Substitutions in a minibinder against a DUF1795 domain-containing protein

The target is a DUF1795 domain-containing protein. Its binding site spans a set of strands, a neighbouring helix and nearby loops.

Target sequence: MVRFLLSLVPVLFCSTLLQAQAWQQFGVRQFGFTFDVPPGFVLAQRSDQGAAFQGENDAFLAVWGARLGNASFPAEIEHRMIEDEKVGWKLTYRRVTPRWASYSGIRNGQIRYVRAIAICNDRAALFTINYSRSEKVPYDPVVVRMVRSLKVEGC

Starting binder, 66 residues: QKFSYSPMDIFFQSLANYPQVSAKTIKKLIAKALKLAAESGEKDELLAFARFFKKLIKEEADRLAQ

Predicted starting complex, target first:
Amino acid sequence: MVRFLLSLVPVLFCSTLLQAQAWQQFGVRQFGFTFDVPPGFVLAQRSDQGAAFQGENDAFLAVWGARLGNASFPAEIEHRMIEDEKVGWKLTYRRVTPRWASYSGIRNGQIRYVRAIAICNDRAALFTINYSRSEKVPYDPVVVRMVRSLKVEGC
Amino acid sequence: QKFSYSPMDIFFQSLANYPQVSAKTIKKLIAKALKLAAESGEKDELLAFARFFKKLIKEEADRLAQ
């Protein structure tokens, strides 16, 4: 991350090396949630509502907050599944509850895994991770840790 | 039922839908979408940006598939 290289002290340099080789915690303060970013994912875009990261081999991670409006959390996630199907994702796994959801699918040799959790009664935190189907085995534990890491800090 | 499609929902969903578009290209598309939004005269410039970006990234992904 160029900002952390601020041309300052060796401590900044050491911190940059640790970030490149380790899981790093990230927060979205506007929505009140945190998550862990896997090694190899480099920050590409950020706002006060979320962030996107680029991984190797066209891997992609985005994590962001959404407002539910008048929709219930399950209805909102069902709609997102429909929108994913419209753009070609064949969903092969889905679980939707009142407080959390996960679904995954396949498109053009890629896997998409989506996890969402409800925040209070009016918002959600979501992540979407895309990776090559050929990398499913090493990504399975990555997805498990991402799911566990997605936490609400409060209402 | 109404579904929440904030500008950042649209933006991040668009990124996630087209992971084959490189980070370098995405930066160019962001700049172009910002310019289009600023020129549009729309009151909600951020929403205009997200909608322009969605259109642009889809067009780029379609081009790459040819």

All structures and binding outcomes here are computed predictions, and none has been measured in an experiment.

The target's strands present Q45, F60, W64, R107, R112 and the small residues G50, A51 and A52, while its helix carries E76, H79, R80, E83 and D84. The starting binder meets this surface mainly with its opening loop and first helix. Every substitution is in the binder, and each mutant is made from, and compared with, the best design so far.

Q: What verdict would you give Q13D for binding the target?

A: Unfavourable; predicted binding goes down. Binder Q13, in the first helix, hydrogen bonds to target D84. Aspartate is shorter and would bring a negative charge toward that acid, a plausible cause, although the mutant has no reliable pose in which to check this. The starting design stays.

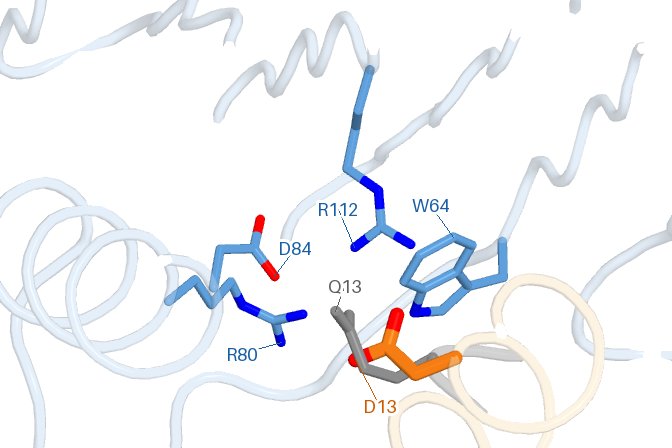
Binder Q13D with target W64, R80, D84 and R112, showing the old side chain in gray, the new one in orange and target residues in blue. In every panel, a dashed line is a polar contact in that particular model; the text goes by what most predictions agree on, which may be fewer bonds.

Q: Is the M8Y mutant a better binder than the best design so far?

A: No, they are predicted to be on par. Methionine and tyrosine at this first-helix position both rest against Q49 in a target loop. There seems to be room for a ring, but it finds no new partner, and M8 is kept.

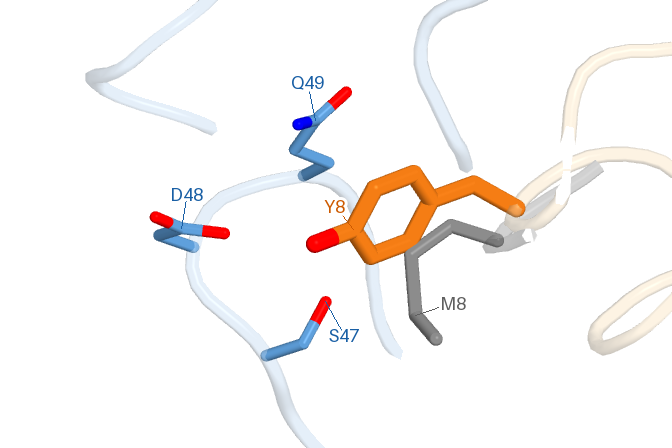
Binder M8Y beside target S47, D48 and Q49.

Q: How does F11T alter the interaction between binder and target?

A: The predicted interaction is greatly diminished. Binder F11, in the first helix, lies against target Q45, whereas the mutant cannot be placed with confidence. Threonine offers much less surface, and its branched side chain suits helices poorly; either could contribute. F11 stays.

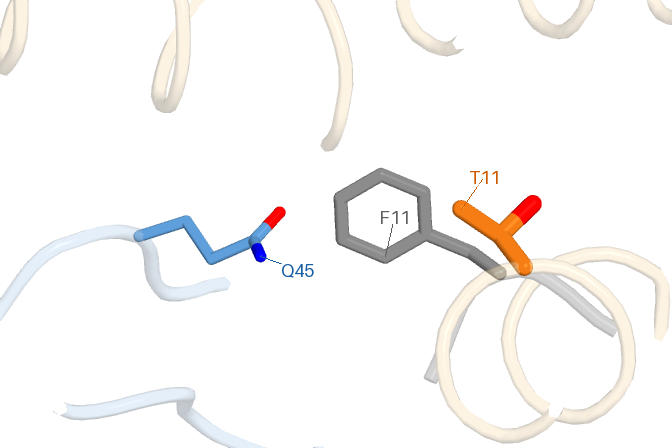
Binder F11T beside target Q45.

Q: What is your verdict on M8L/D9L/F12E?

A: Strongly unfavourable; predicted binding falls steeply, and the mutant is set aside. In the starting design, binder M8 touches target Q49, binder D9 hydrogen bonds to target W64 and pairs with R80, and binder F12 covers target G50, A51, A52 and W64. No dependable pose emerges for the mutant. Leucine cannot make aspartate's polar bonds, and glutamate would put charge on a largely nonpolar patch, but their effects cannot be separated here.

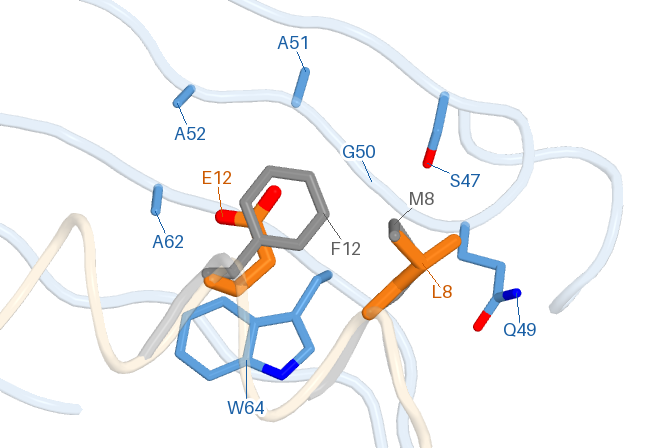
Binder F12E and M8L, laid onto the earlier design's pose, with target Q49, G50, A51, A52 and W64.

Q: Does F12Q make a better binder than the best design so far?

A: No, it is predicted to be a far poorer one, with an uncertain position on the target. Target G50, A51 and A52 have little or no side chain, leaving room beside W64 for the binder's phenylalanine ring. Glutamine is uncharged, so losing that flat, hydrophobic surface appears to be damaging even without adding a charge. F12 is retained.

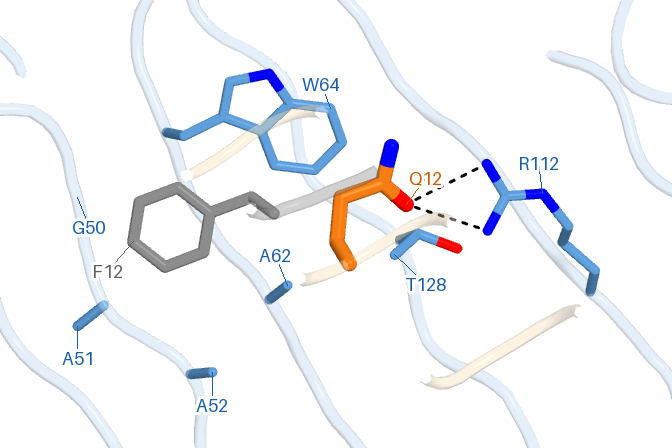
Binder F12Q among target G50, A51, A52, A62 and W64.

Q: How does Y5R change the interaction with the target?

A: The predicted interaction is greatly enhanced. In the binder's opening loop, tyrosine leans on target H79. Arginine instead forms salt bridges with E76 and E83 on the target helix and lies along R80. Pairing with these acids probably outweighs the nearby positive charge. Elsewhere, binder L15 gains contact with target Q45, while binder A16 lets go of target F60 and N130. Y5R is carried forward.

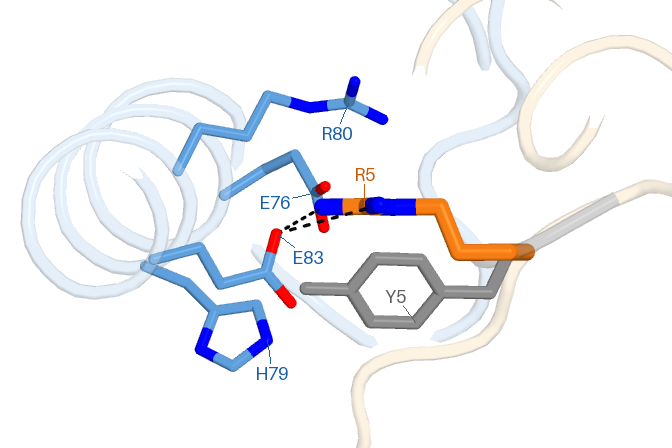
Binder Y5R with target E76, H79, R80 and E83.

Q: What verdict does F11Y earn for binding?

A: Neutral; predicted binding is about flat. Tyrosine hydrogen bonds to target Q45, where phenylalanine simply rests against it. Binder Q13 gains a bond to target D84 and binder A16 recovers target F60 and N130, but binder P19 leaves F60. Taken with the threonine result, this suggests that ring bulk matters more than the hydroxyl. F11 stays.

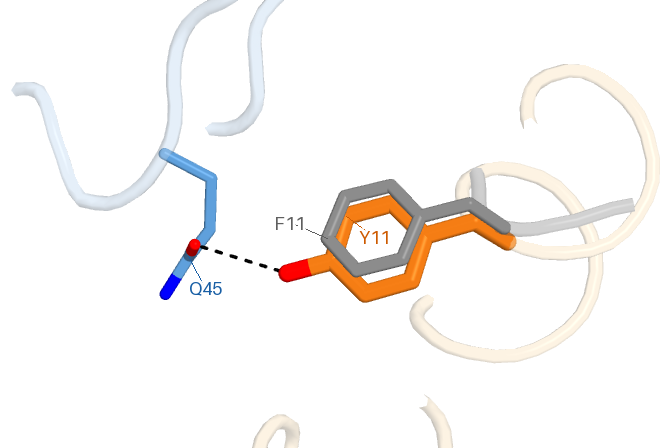
Binder F11Y next to target Q45.

Q: Is the M8S/Q13E/N17D version better than the best design so far?

A: No, it is predicted to bind far more poorly and is dropped. In the binder's first helix, S8 only grazes target Q49, W64 and G65. Binder E13 stays against target W64 and adds a salt bridge to R80, while binder D17 pairs with target R107 and R112, which asparagine hardly reaches. However, binder R5 loses its hold on target E76, R80 and E83. The new salt bridges may come at the expense of existing ones, though no single substitution can be blamed.

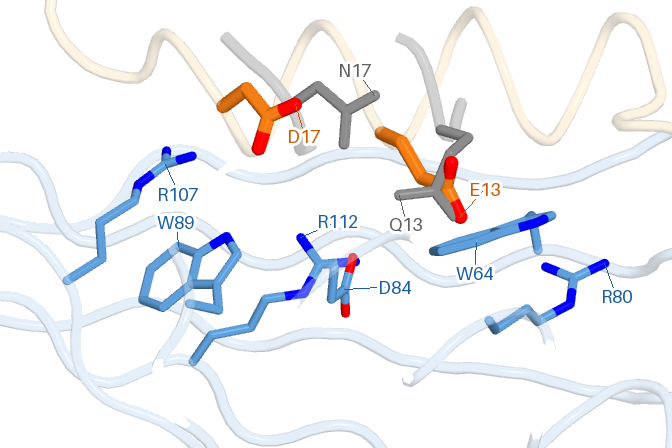
Binder Q13E and N17D with target W64, R80, D84, R107 and R112.

Q: What does N17D alone do to the interaction?

A: The predicted interaction is enhanced. Binder N17 only brushes target D84, R107 and R112, whereas aspartate forms a salt bridge with R112. That attraction seems to offset the nearby negative charge of target D84. Binder D9 also gains contact with target A66, although binder R5, F11 and F12 lose their respective contacts with target E76, Q45 and A52. N17D joins Y5R in the best design so far.

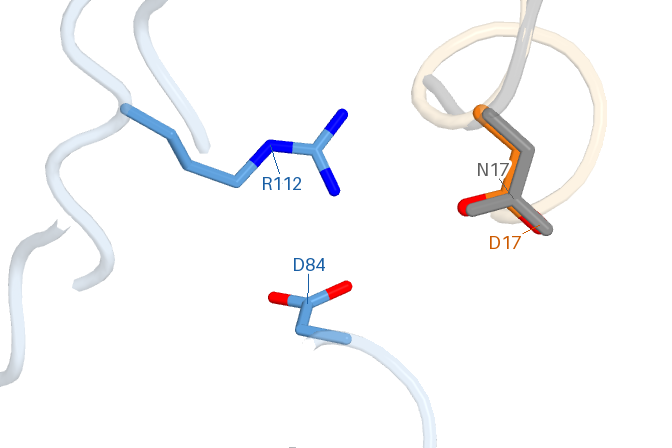
Binder N17D with target D84 and R112.

Q: How would you judge S4E for binding the target?

A: Neutral; predicted binding hardly moves. Serine and glutamate in the binder's opening loop both make only glancing contact with target R67. An opposite charge nearby does not guarantee a salt bridge, and none appears here. The best design so far is unchanged.

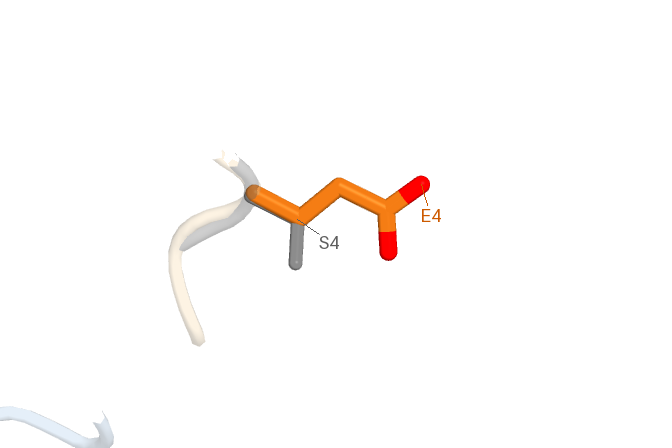
Binder S4E, with no target residue close enough to be drawn.

Q: Does the D9N mutant bind better than the best design so far?

A: No, its predicted binding is far weaker. Binder D9, in the first helix, sits against target W64 and A66, hydrogen bonds to W64 and forms a salt bridge with R80. Asparagine is similar in size and can still hydrogen bond, yet the mutant has no trustworthy pose. This points to the negative charge as the important feature, and D9 is kept.

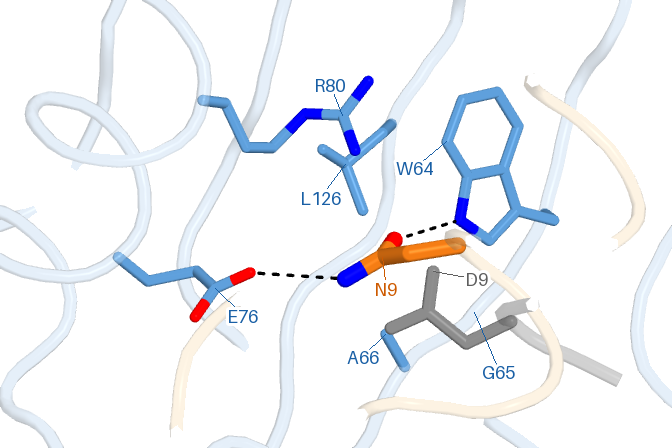
Binder D9N among target W64, G65, A66, E76 and R80.

Q: How does Q13I affect the interaction?

A: The predicted interaction is sharply diminished, so Q13 stays. Both side chains lie against target W64. Binder F12 gains target A52 and A62, and binder A16 gains target F60, while binder R5 and D9 part from target R80 and A66 respectively. These mixed changes do not clearly explain so large a loss. A branched, nonpolar side chain may be ill suited to a helix position near charged target residues.

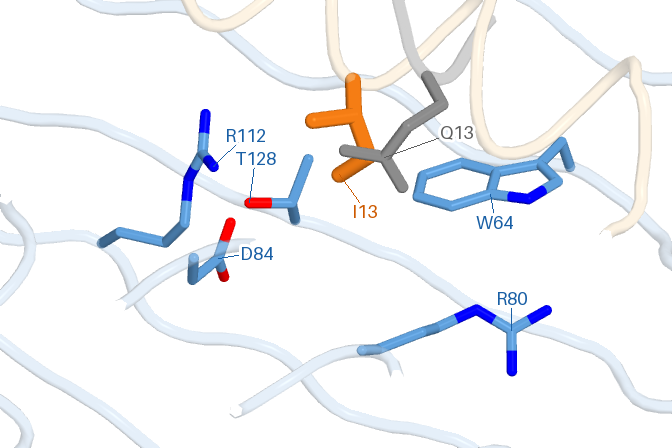
Binder Q13I with target W64, R80, D84, R112 and T128.

Q: What verdict would you give M8N/D9V/F12E?

A: Very unfavourable; predicted binding drops a long way, and none of the three is kept. The original binder residues engage target Q49, the W64, A66 and R80 cluster, and the patch around G50. The mutant cannot be reliably positioned. Its failure fits the single substitutions at binder positions 9 and 12, but says little about M8N itself.

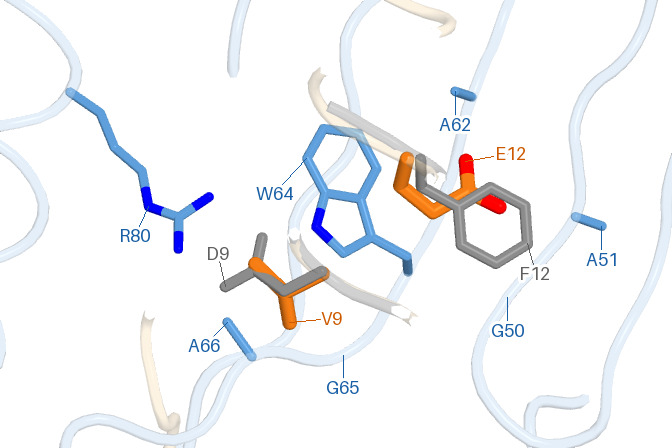
Binder F12E and D9V, laid onto the earlier design's pose, with target G50, A51, W64, A66 and R80.

Q: With Y5R and N17D in place, does Q13D give a better binder?

A: No, a much poorer one is predicted. Binder Q13 now rests on target W64, and with aspartate the binding arrangement is again uncertain. The shorter side chain may lose that contact while concentrating negative charge near target D84 and binder D17. Glutamine is retained.

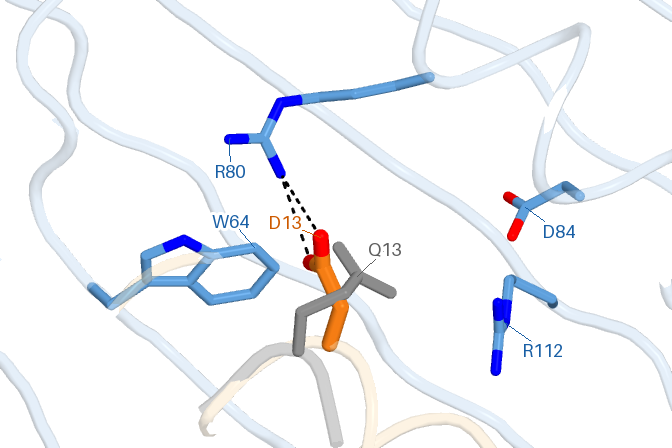
Binder Q13D near target W64, R80, D84 and R112.

Q: How does M8E/F12Q/L15F alter the interaction?

A: The predicted interaction is much diminished, and the mutant is discarded. Beforehand, binder M8 meets target Q49, binder F12 covers target S47, G50, A51 and W64, and binder L15 touches target Q45 and F60. No convincing pose shows what replaces these first-helix contacts. F12Q, damaging alone in the starting design, could be enough to account for the loss, leaving the roles of the other two open.

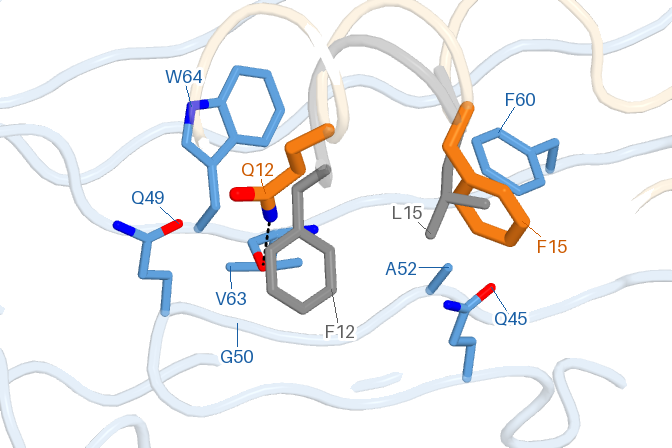
Binder F12Q and L15F with target Q45, G50, A52, F60 and W64.

Q: What is your verdict on R5Y/D17N/E39K?

A: Strongly unfavourable; predicted binding falls far. Binder Y5 lies against target H79 and R80, avoiding arginine's like-charge encounter with R80. Binder N17 replaces the salt bridge to target R112 with a hydrogen bond, and its backbone bonds to target R107. Position 39, in the binder's second helix, has no lasting target contact either way. Binder Q13 and A16 gain hydrogen bonds, but D9 and Q13 lose packing against target W64. Undoing two helpful substitutions is the likeliest cause, and the mutant is not kept.

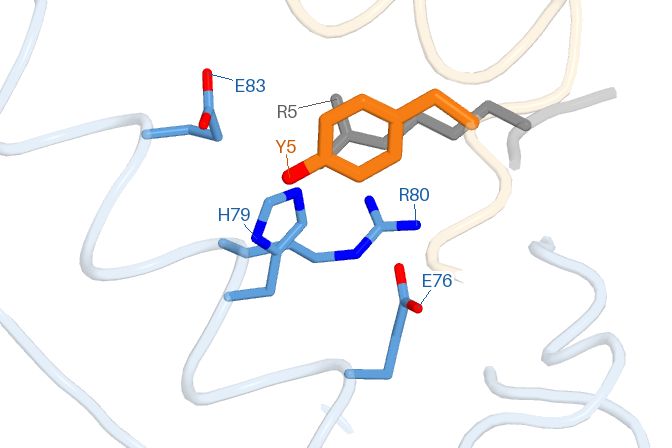
Binder R5Y with target E76, H79, R80 and E83.

Q: Is the S4E/I26V/D62E version a better binder than the best design so far?

A: Yes, it is predicted to be the better binder. Binder E4, like serine, only skims target R67. In the binder's second helix, valine touches target Q45 as isoleucine does, and position 62 in the third helix has no persistent target contact before or after. Binder R5 regains its salt bridge to target E76, which may help, but the substituted residues' own contacts do not explain the gain. S4E alone is neutral, and no one substitution can be credited. All three are carried forward.

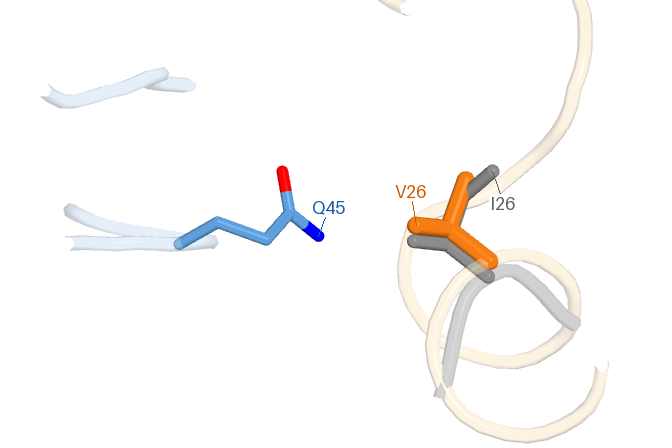
Binder I26V beside target Q45.

Q: What effect does R5Y/D17N/V21I have on the interaction?

A: The predicted interaction is greatly diminished. Binder Y5 hydrogen bonds to target H79 and lies against H79 and R80, but arginine's salt bridges to target E76 and E83 are gone. Binder N17 makes a backbone hydrogen bond to target R107 in place of aspartate's bridge to R112. Binder loop position 21 loses its faint contact with target Q54, and binder D9 and L15 lose packing too. The missing charge pairs are a likely cause, though not isolated here. The mutant is dropped.

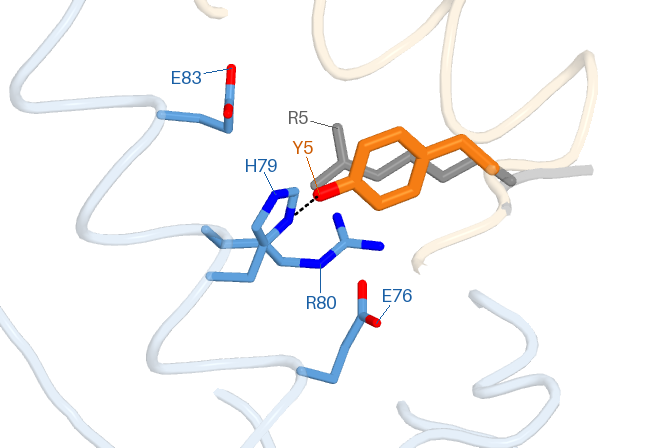
Binder R5Y alongside target E76, H79, R80 and E83.

Q: What verdict would you give P19Y for binding the target?

A: Very unfavourable; predicted binding goes down steeply. Binder P19, in the loop after the first helix, sits against target F60, and the mutant's placement is unreliable. Proline restricts the backbone, so tyrosine may loosen the loop, or it may simply be too bulky. P19 stays.

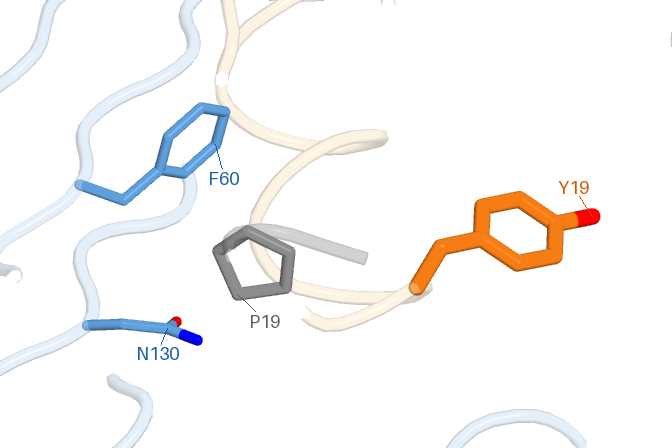
Binder P19Y, laid onto the earlier design's pose, with target F60 and N130.

The best design overall carries S4E/Y5R/N17D/I26V/D62E. It is predicted to bind far better than the starting design, and its interface is modelled with confidence.

Final sequence: QKFERSPMDIFFQSLADYPQVSAKTVKKLIAKALKLAAESGEKDELLAFARFFKKLIKEEAERLAQ

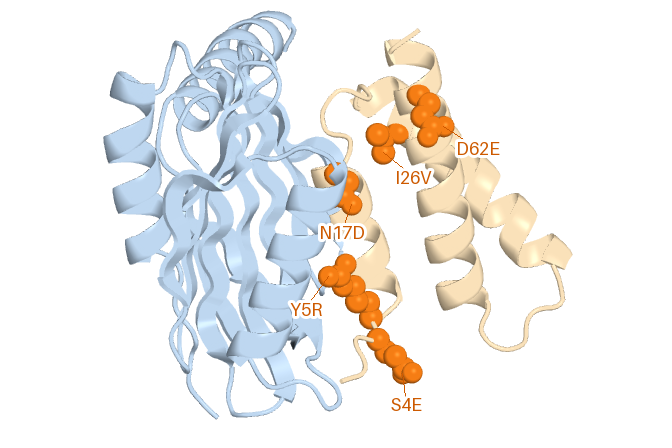
The whole final complex, with the target in pale blue, the binder in pale orange and the side chains that differ from the start as orange spheres.

The predictions favour a binder that surrounds a nonpolar core contact with well-placed charges. At the core, binder position 12 wants phenylalanine over target G50, A51 and W64, and position 9 wants aspartate to engage target W64 and R80. On either side, arginine at binder position 5 reaches target E76 and E83, and aspartate at position 17 pairs with target R112. The predictions also favour glutamine at binder position 13, proline at 19 and an aromatic ring at 11, although that ring has no steady target contact in the final model. Binder F3 lies along the target helix, but is never varied. Binder position 8 accepts methionine or tyrosine, and position 4 serine or glutamate.

The changes the predictions advise against in the binder are a polar side chain at 12, loss of the charge at 9, aspartate or isoleucine at 13, threonine at 11 and tyrosine at 19. They also caution against judging a design by its new salt bridges alone, since a mutant can gain these while losing others and be predicted to bind far worse.